Designing a minibinder for a calcineurin-like phosphoesterase domain

The binder covers a surface of strands, loops and a flanking helix, where greasy patches lie beside charged side chains. The target is a calcineurin-like phosphoesterase superfamily domain-containing protein from the Terrabacteria group.

Target sequence: MDKIAVISDIHSNLPALEAVVRDIRRRHIRRIVCLGDLVGKGPQPCEAVDRIRELCETTVQGNWDHGINNPQDKETGLWQQRLLGTERLRYLR

Starting binder, 84 residues: QSRLERFIDSLSSKALRKFARKLAKKFKRAAKRAKKRGGGSGGIGVLIIVKSSEPLSDVLKIIFFLKDLFDFDNYPVKVIIELN

This is the structural model for those sequences.
């Protein structure tokens, strides 16, 4: 029986992502798809994006992923854009 | 007609609509559990396990709609799909 894990709403929370991945691997599931909302809210956006790129065969843009690629008018958004860098922003587009 | 009912009615097949209704019930239960715990615990996130013989693209579309409808934005969501 083929199994696929679908994950979403990571929101820069790397510890939560690692806990989810450990559970997926314990269940012997190799295929992982991400339905977006990788960034926002949490403290480790670069690490979360980098980890998802390693793990998932497919990623679909979520509302937060799309939003961070738009012009920002708040300090938190500007800081996130600078921290992520152009390469990660391109991946989230 | 509710937002969920409109979405389900838009699906192309009776089998897919039936699958969507079943999955929506699972999402609703998961949302109630997450709300009681203040949005989750221990970084595990919300877990939903479902079997499907439907095409993966259709299943993902349904999951994407349901995660938005039930507002799981506060915690990682994990759906495990067992394919035939």
């Amino acid at each position: 029986m083929d199994k696929i894990a679908v994950i979403s709403d990571i929101h820069s929370n790397l510890p939560a992502l690692e806990a989810v991945v450990r559970d997926i691997r314990r269940r012997h599931i190799r295929r992982i798809v991400c339905l977006g909302d990788l960034v926002g809210k949490g403290p480790q956006p670069c690490e979360a994006v980098d980890r998802i790129r390693e793990l998932c065969e497919t990623t679909v843009q979520g509302n937060w992923d799309h939003g961070i690629n738009n012009p920002q008018d708040k300090e938190t958004g500007l800081w996130q854009q600078r921290l992520l860098g152009t390469e990660r922003l391109r991946y989230l587009r | 007609q509710s937002r969920l009912e409109r979405f389900i009615d838009s699906l192309s097949s009776k089998a897919l609509r039936k699958f969507a209704r079943k999955l929506a019930k699972k999402f609703k239960r998961a949302a109630k559990r997450a709300k009681k715990r203040g949005g989750g615990s221990g970084g595990i996130g919300v877990l939903i396990i479902v079997k499907s013989s439907e095409p993966l693209s259709d299943v993902l579309k349904i999951i994407f709609f349901l995660k938005d409808l039930f507002d799981f934005d506060n915690y990682p969501v994990k759906v495990i799909i067992e394919l035939n």

All structures and effects on binding here come from computation, not experiment. Each step makes substitutions in the best design so far and is compared with it. Only improvements are carried forward.

Step 1. True or false: I80F with E82A would outperform the starting design. Prediction: false, it underperforms. In the binder's second strand, Ile80 rests against target Arg27 and Ile29, whereas phenylalanine reaches only Arg27. Alanine gives up the contact that binder Glu82 makes with target Lys3. Packing also thins elsewhere, and neither substitution can be blamed alone.

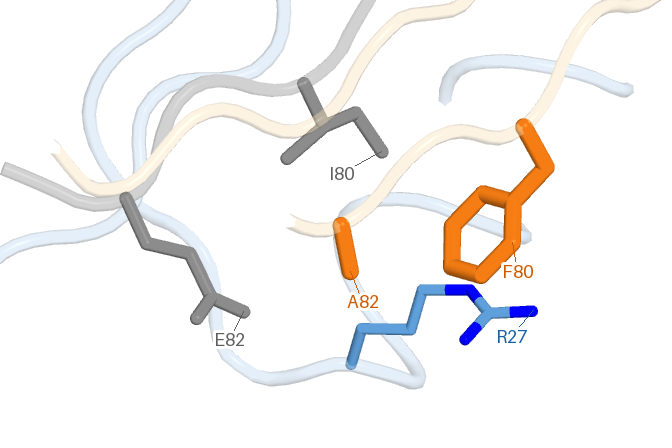
I80F and E82A near target Arg27, with the old binder laid onto the new pose, old side chains gray, new ones orange and target residues blue. The close-ups each come from a single predicted structure, whose polar contacts are dashed; the description keeps to bonds found in a majority of the models.

Step 2. If the binder carried D73H and L83N, would binding get stronger? Prediction: no, it stays about the same. Histidine removes the charge of binder loop residue Asp73 from beside target Asp9 and Asp37, but loses a backbone hydrogen bond to His11. At the strand's end, asparagine loses the backbone pairing of binder Leu83 with target Asp2 and its packing on Asp2 and Ile4. Reduced repulsion may offset these losses.

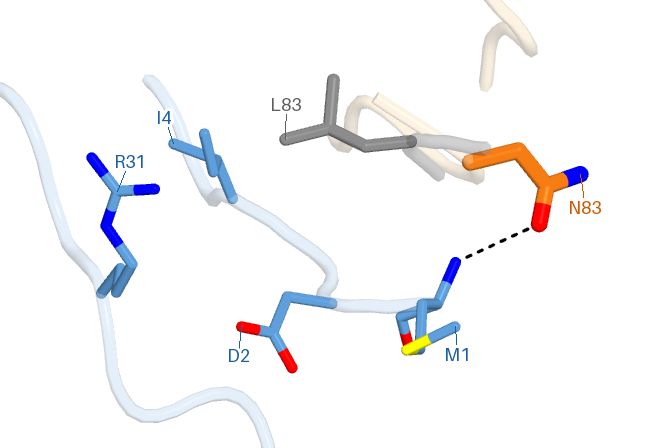
L83N with target Met1, Asp2, Ile4 and Arg31.

Step 3. Is the Y75F variant worse at binding than the best design so far? Prediction: no, it is equivalent. Binder loop residue Tyr75 only grazes target Ser8 and Asp9, and phenylalanine grazes Asp9, so the hydroxyl appears dispensable.

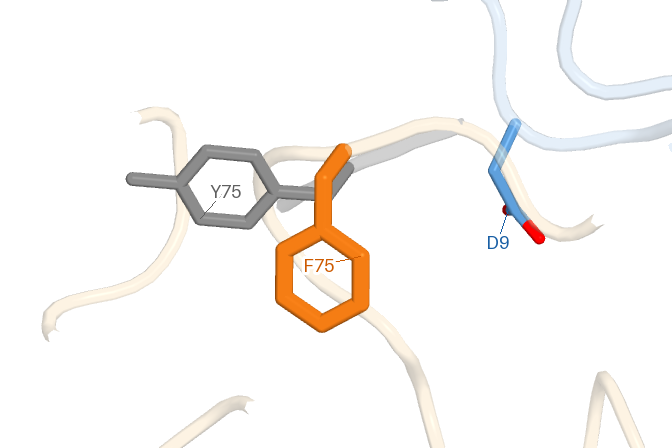
Y75F with target Asp9.

Step 4. Pick the word for binding with I49V: stronger or weaker? Prediction: neither, about equal. Ile49, in the binder's first strand, just brushes target Arg27, and the shorter valine makes no lasting contact. Binder Pro76 also slips off target Ile10, at no evident cost.

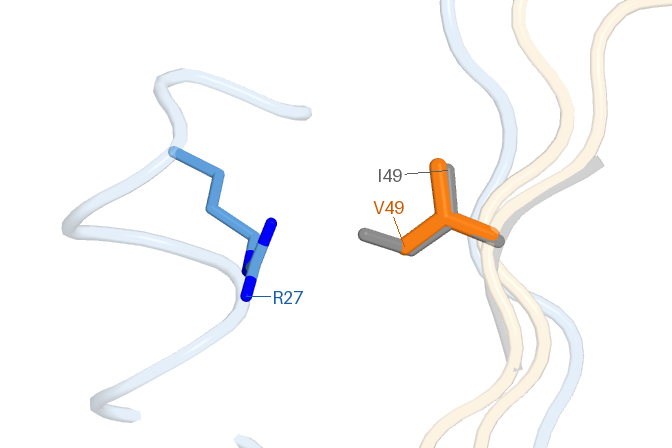
I49V with target Arg27.

Step 5. How would you characterise the impact of L47Y with K67R on the bound state? Prediction: it is essentially unaltered. In the binder's first strand, Leu47 hardly reaches target Arg27, while tyrosine packs against it and forms a hydrogen bond. In the third helix, arginine keeps the salt bridges of binder Lys67 to target Asp9 and Asp37, adding hydrogen bonds to Ser8 and the Leu35 backbone. The contacts do not explain why these additions bring no gain.

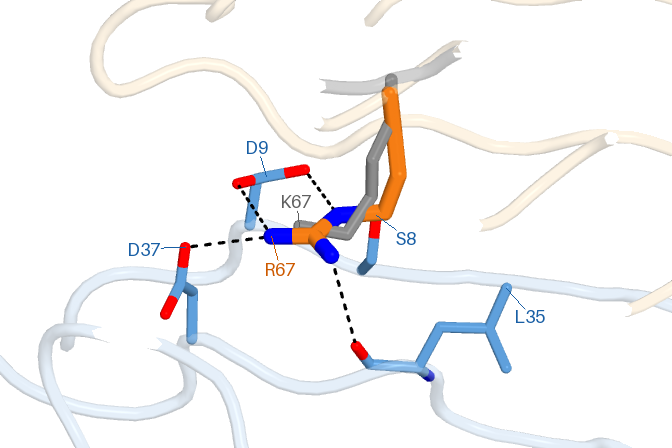
K67R with target Ser8, Asp9, Leu35 and Asp37.

Step 6. How would you describe the impact of L47M with I49V on binding? Prediction: negligible, most likely. Methionine settles against target Arg27, which binder Leu47 only skims, while valine again withdraws from it. The binder's first strand seems peripheral to the interface.

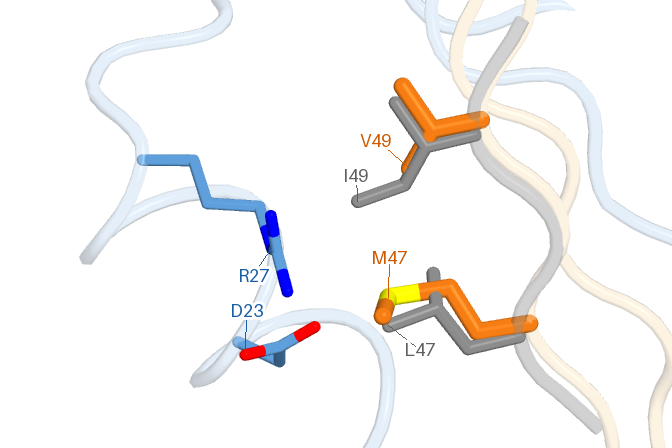
L47M and I49V with target Asp23 and Arg27.

Step 7. True or false: K78Q would outperform the best design so far. Prediction: true, and it is kept. Lys78, in the binder's second strand, lies against Val20 and Ile24 of the target helix and forms a salt bridge with Asp23. Glutamine keeps the Val20 contact and hydrogen-bonds to Asp23. Nearby, binder Asp73 leaves the like-charged target Asp9 and meets Lys41, while binder Val77 gains contact with Asp9. The benefit may come from this resettling, or from a neutral side chain being easier to bury.

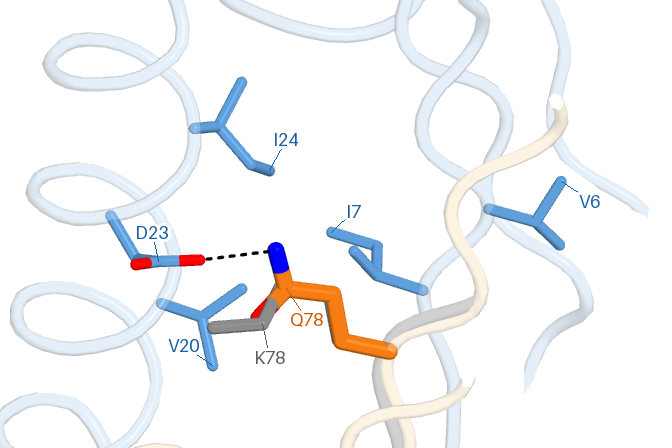
K78Q with target Val6, Ile7, Val20, Asp23 and Ile24.

Step 8. If the binder carried L83Y, would binding get stronger? Prediction: no, it stays about the same. Like binder Leu83, tyrosine pairs its backbone with target Asp2 and rests on Asp2 and Ile4. The ring fits but finds no new partner.

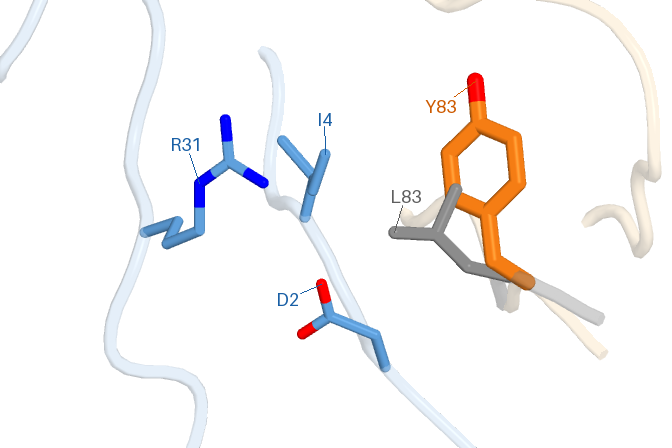
L83Y with target Asp2, Ile4 and Arg31.

Step 9. Is the variant with I44Q and F64Y worse at binding than the best design so far? Prediction: no, it is better, and both substitutions stay. Binder loop residue Ile44 skims the target helix, whereas glutamine packs on its Ala19. In the binder's third helix, tyrosine preserves the packing of Phe64 on target Leu35 and Val60 and adds a hydrogen bond to the Gln61 backbone.

That bond plausibly helps anchor the helix, though neither substitution is tested alone. Binder Asn74 also replaces Asp73 as the partner of target Lys41, and binder Asp68 comes close to the like charges of target Asp9 and Asp37.

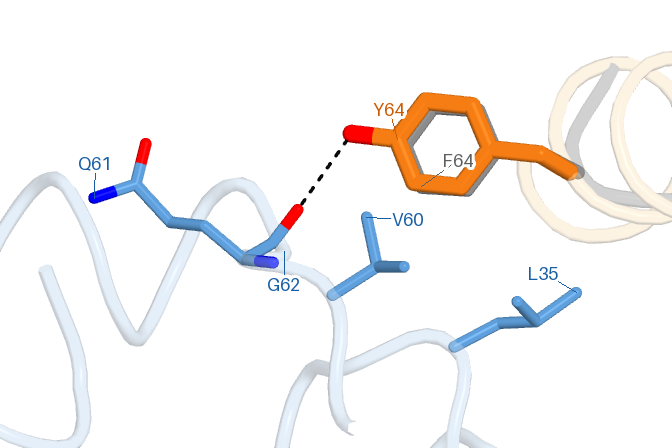
F64Y with target Leu35, Val60, Gln61 and Gly62.

Step 10. Pick the word for binding with V77Q and Q78W: stronger or weaker? Prediction: much weaker. Glutamine keeps the backbone pairing of binder Val77 with target Ser8 and adds a hydrogen bond to Asp9. Tryptophan spreads over target Ile7, Val20, Asp23 and Ile24 but loses the hydrogen bond from binder Gln78 to Asp23. The contacts alone do not explain so large a drop. The rigid ring may crowd the site, or losing a strand-favoring valine may unsettle the binder.

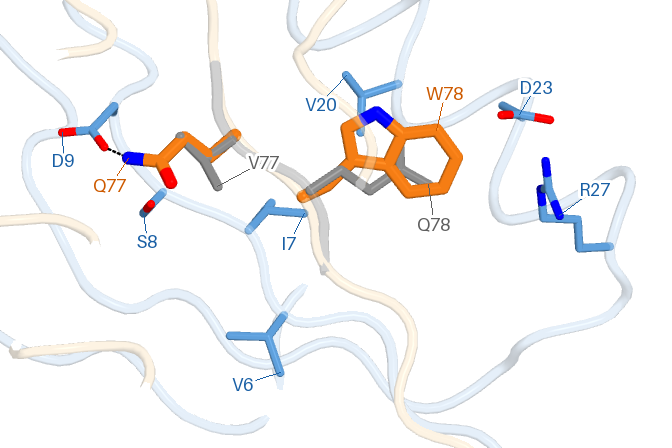
Q78W and V77Q with target Val6, Ile7, Ser8, Asp9, Val20, Asp23 and Arg27.

Step 11. How would you characterise the impact of K67E with L83A on the bound state? Prediction: it is destabilised. Glutamate hydrogen-bonds to target Ser8, but forfeits the salt bridge from binder Lys67 to Asp37 and puts a negative charge beside Asp9. Binder Tyr64 loses its packing and hydrogen bond too. Alanine retains the backbone pairing of binder Leu83 but sheds its packing. Charge reversal is the likelier cause, since position 83 accepts other changes, but it is not isolated.

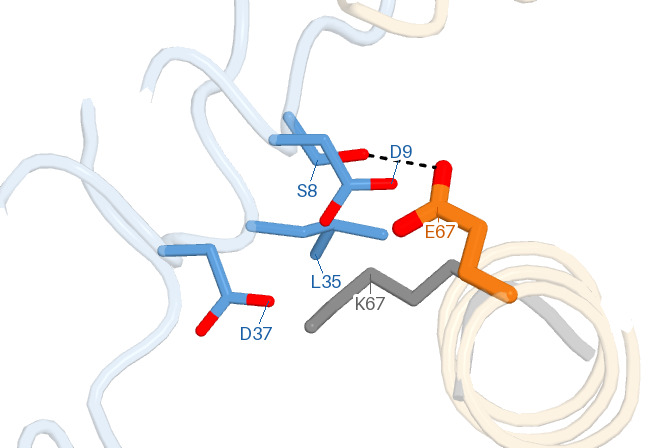
K67E with target Ser8, Asp9, Leu35 and Asp37.

Step 12. How would you describe the impact of G45S on binding? Prediction: negligible, most likely. In the binder's first strand, glycine and serine alike only brush target Val20.

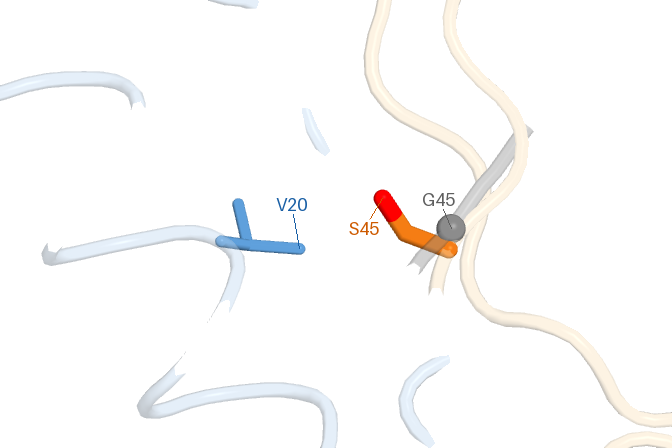
G45S with target Val20.

Step 13. True or false: L60F with Q78M would outperform the best design so far. Prediction: false, the two tie. In the third helix, phenylalanine covers target Val6 and Val33 just as binder Leu60 does. Methionine trades the hydrogen bond of binder Gln78 for packing on the same four target residues that tryptophan reaches. That bond therefore seems replaceable, and a flexible chain may fit here more easily than a large ring.

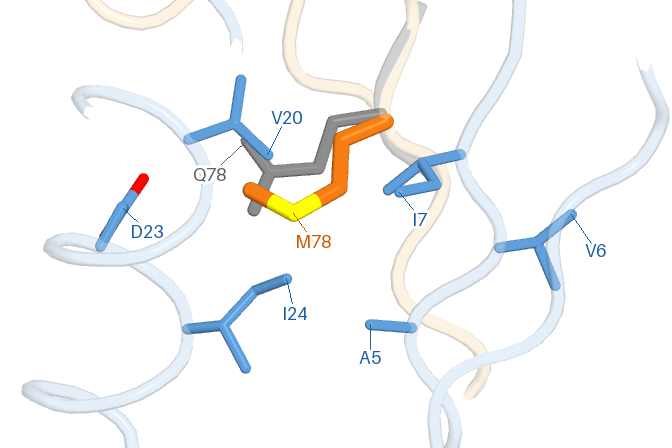
Q78M with target Ala5, Val6, Ile7, Val20, Asp23 and Ile24.

Step 14. If the binder carried P76I and I81V, would binding get stronger? Prediction: yes, and both are carried forward. Binder Pro76, at the start of the second strand, packs only on target Ala16, while isoleucine reaches Ile10, Ala16, Leu17 and Val20. Valine keeps the backbone pairing of binder Ile81 with target Ile4 but loses its contact with Val6. Filling the hydrophobic patch probably drives the gain, although the two substitutions are only tested together.

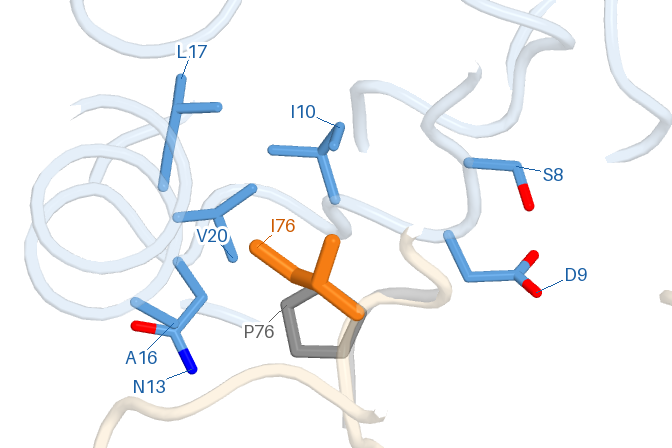
P76I with target Ser8, Asp9, Ile10, Asn13, Ala16, Leu17 and Val20.

Step 15. Is G45S, made in this updated binder, worse at binding than the best design so far? Prediction: no, it is equivalent. Serine again does no more than glycine at target Val20. The hydrogen bond from binder Asn74 to target Lys41 disappears, suggesting that it contributes little.

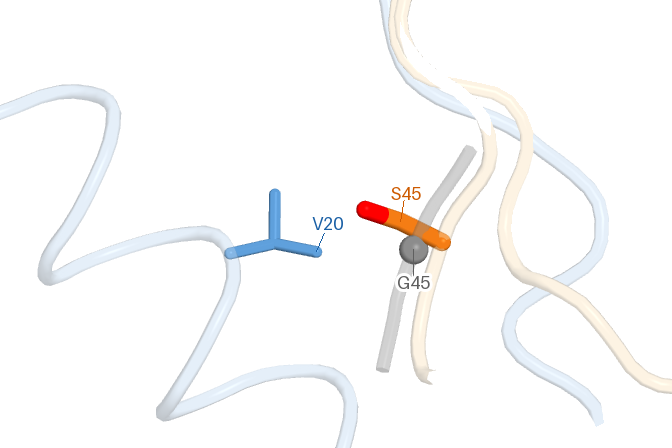
G45S in the updated binder, with target Val20.

Step 16. Pick the word for binding with G43N and Y75K: stronger or weaker? Prediction: neither, about equal. Asparagine packs on target Pro15 and Ala16, which binder loop residue Gly43 scarcely meets. Lysine, like binder Tyr75, only grazes target Asp9 and forms no salt bridge. An opposite charge nearby is apparently not enough.

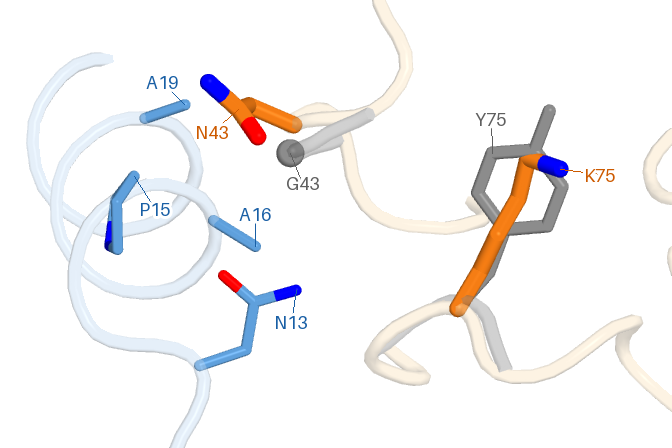
G43N and Y75K with target Asn13, Pro15, Ala16 and Ala19.

Step 17. How would you characterise the impact of N84S on the bound state? Prediction: it is essentially unaltered. The binder's terminal Asn84 has only a glancing contact with target Met1, so serine has little to lose in dropping it.

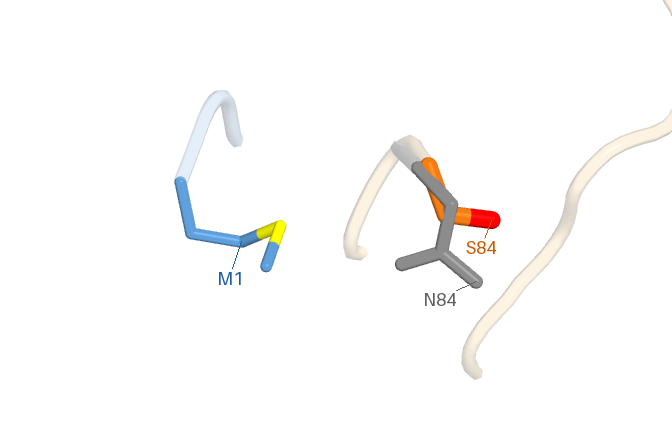
N84S with target Met1.

The best design overall comes from step 14 and carries I44Q, F64Y, P76I, K78Q and I81V. It is predicted to bind far better than the start, and its modelled interface is confident.

Final binder: QSRLERFIDSLSSKALRKFARKLAKKFKRAAKRAKKRGGGSGGQGVLIIVKSSEPLSDVLKIIYFLKDLFDFDNYIVQVIVELN

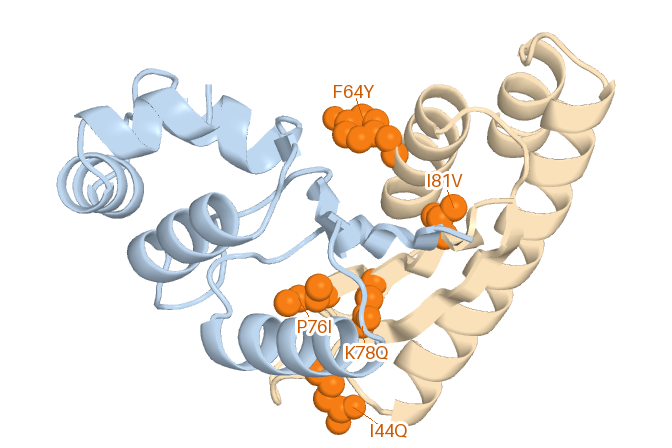
The whole final complex, with the target pale blue, the binder pale orange and side chains that differ from the start as orange spheres.

The predictions favor a binder that pairs a strand with the target and lays a helix alongside. Binder positions 77, 79, 81 and 83 make backbone hydrogen bonds to target Ser8, Val6, Ile4 and Asp2. In the helix, hydrophobic side chains at 56, 60 and 63 cover target Ile4, Val6, Val33 and Leu35.

The favored designs have a branched hydrophobic residue at binder 76 for the patch around target Ile10 and Val20, and tyrosine at 64 to combine packing with a backbone hydrogen bond. Position 78 suits a neutral, flexible side chain such as glutamine, and 67 suits lysine or arginine facing target Asp9 and Asp37.

The combinations to avoid, each predicted to weaken binding, are glutamate at 67 with alanine at 83, phenylalanine at 80 with alanine at 82, and above all glutamine at 77 with tryptophan at 78. Changes in the binder's first strand, at position 75 or at its C-terminus offer little predicted gain.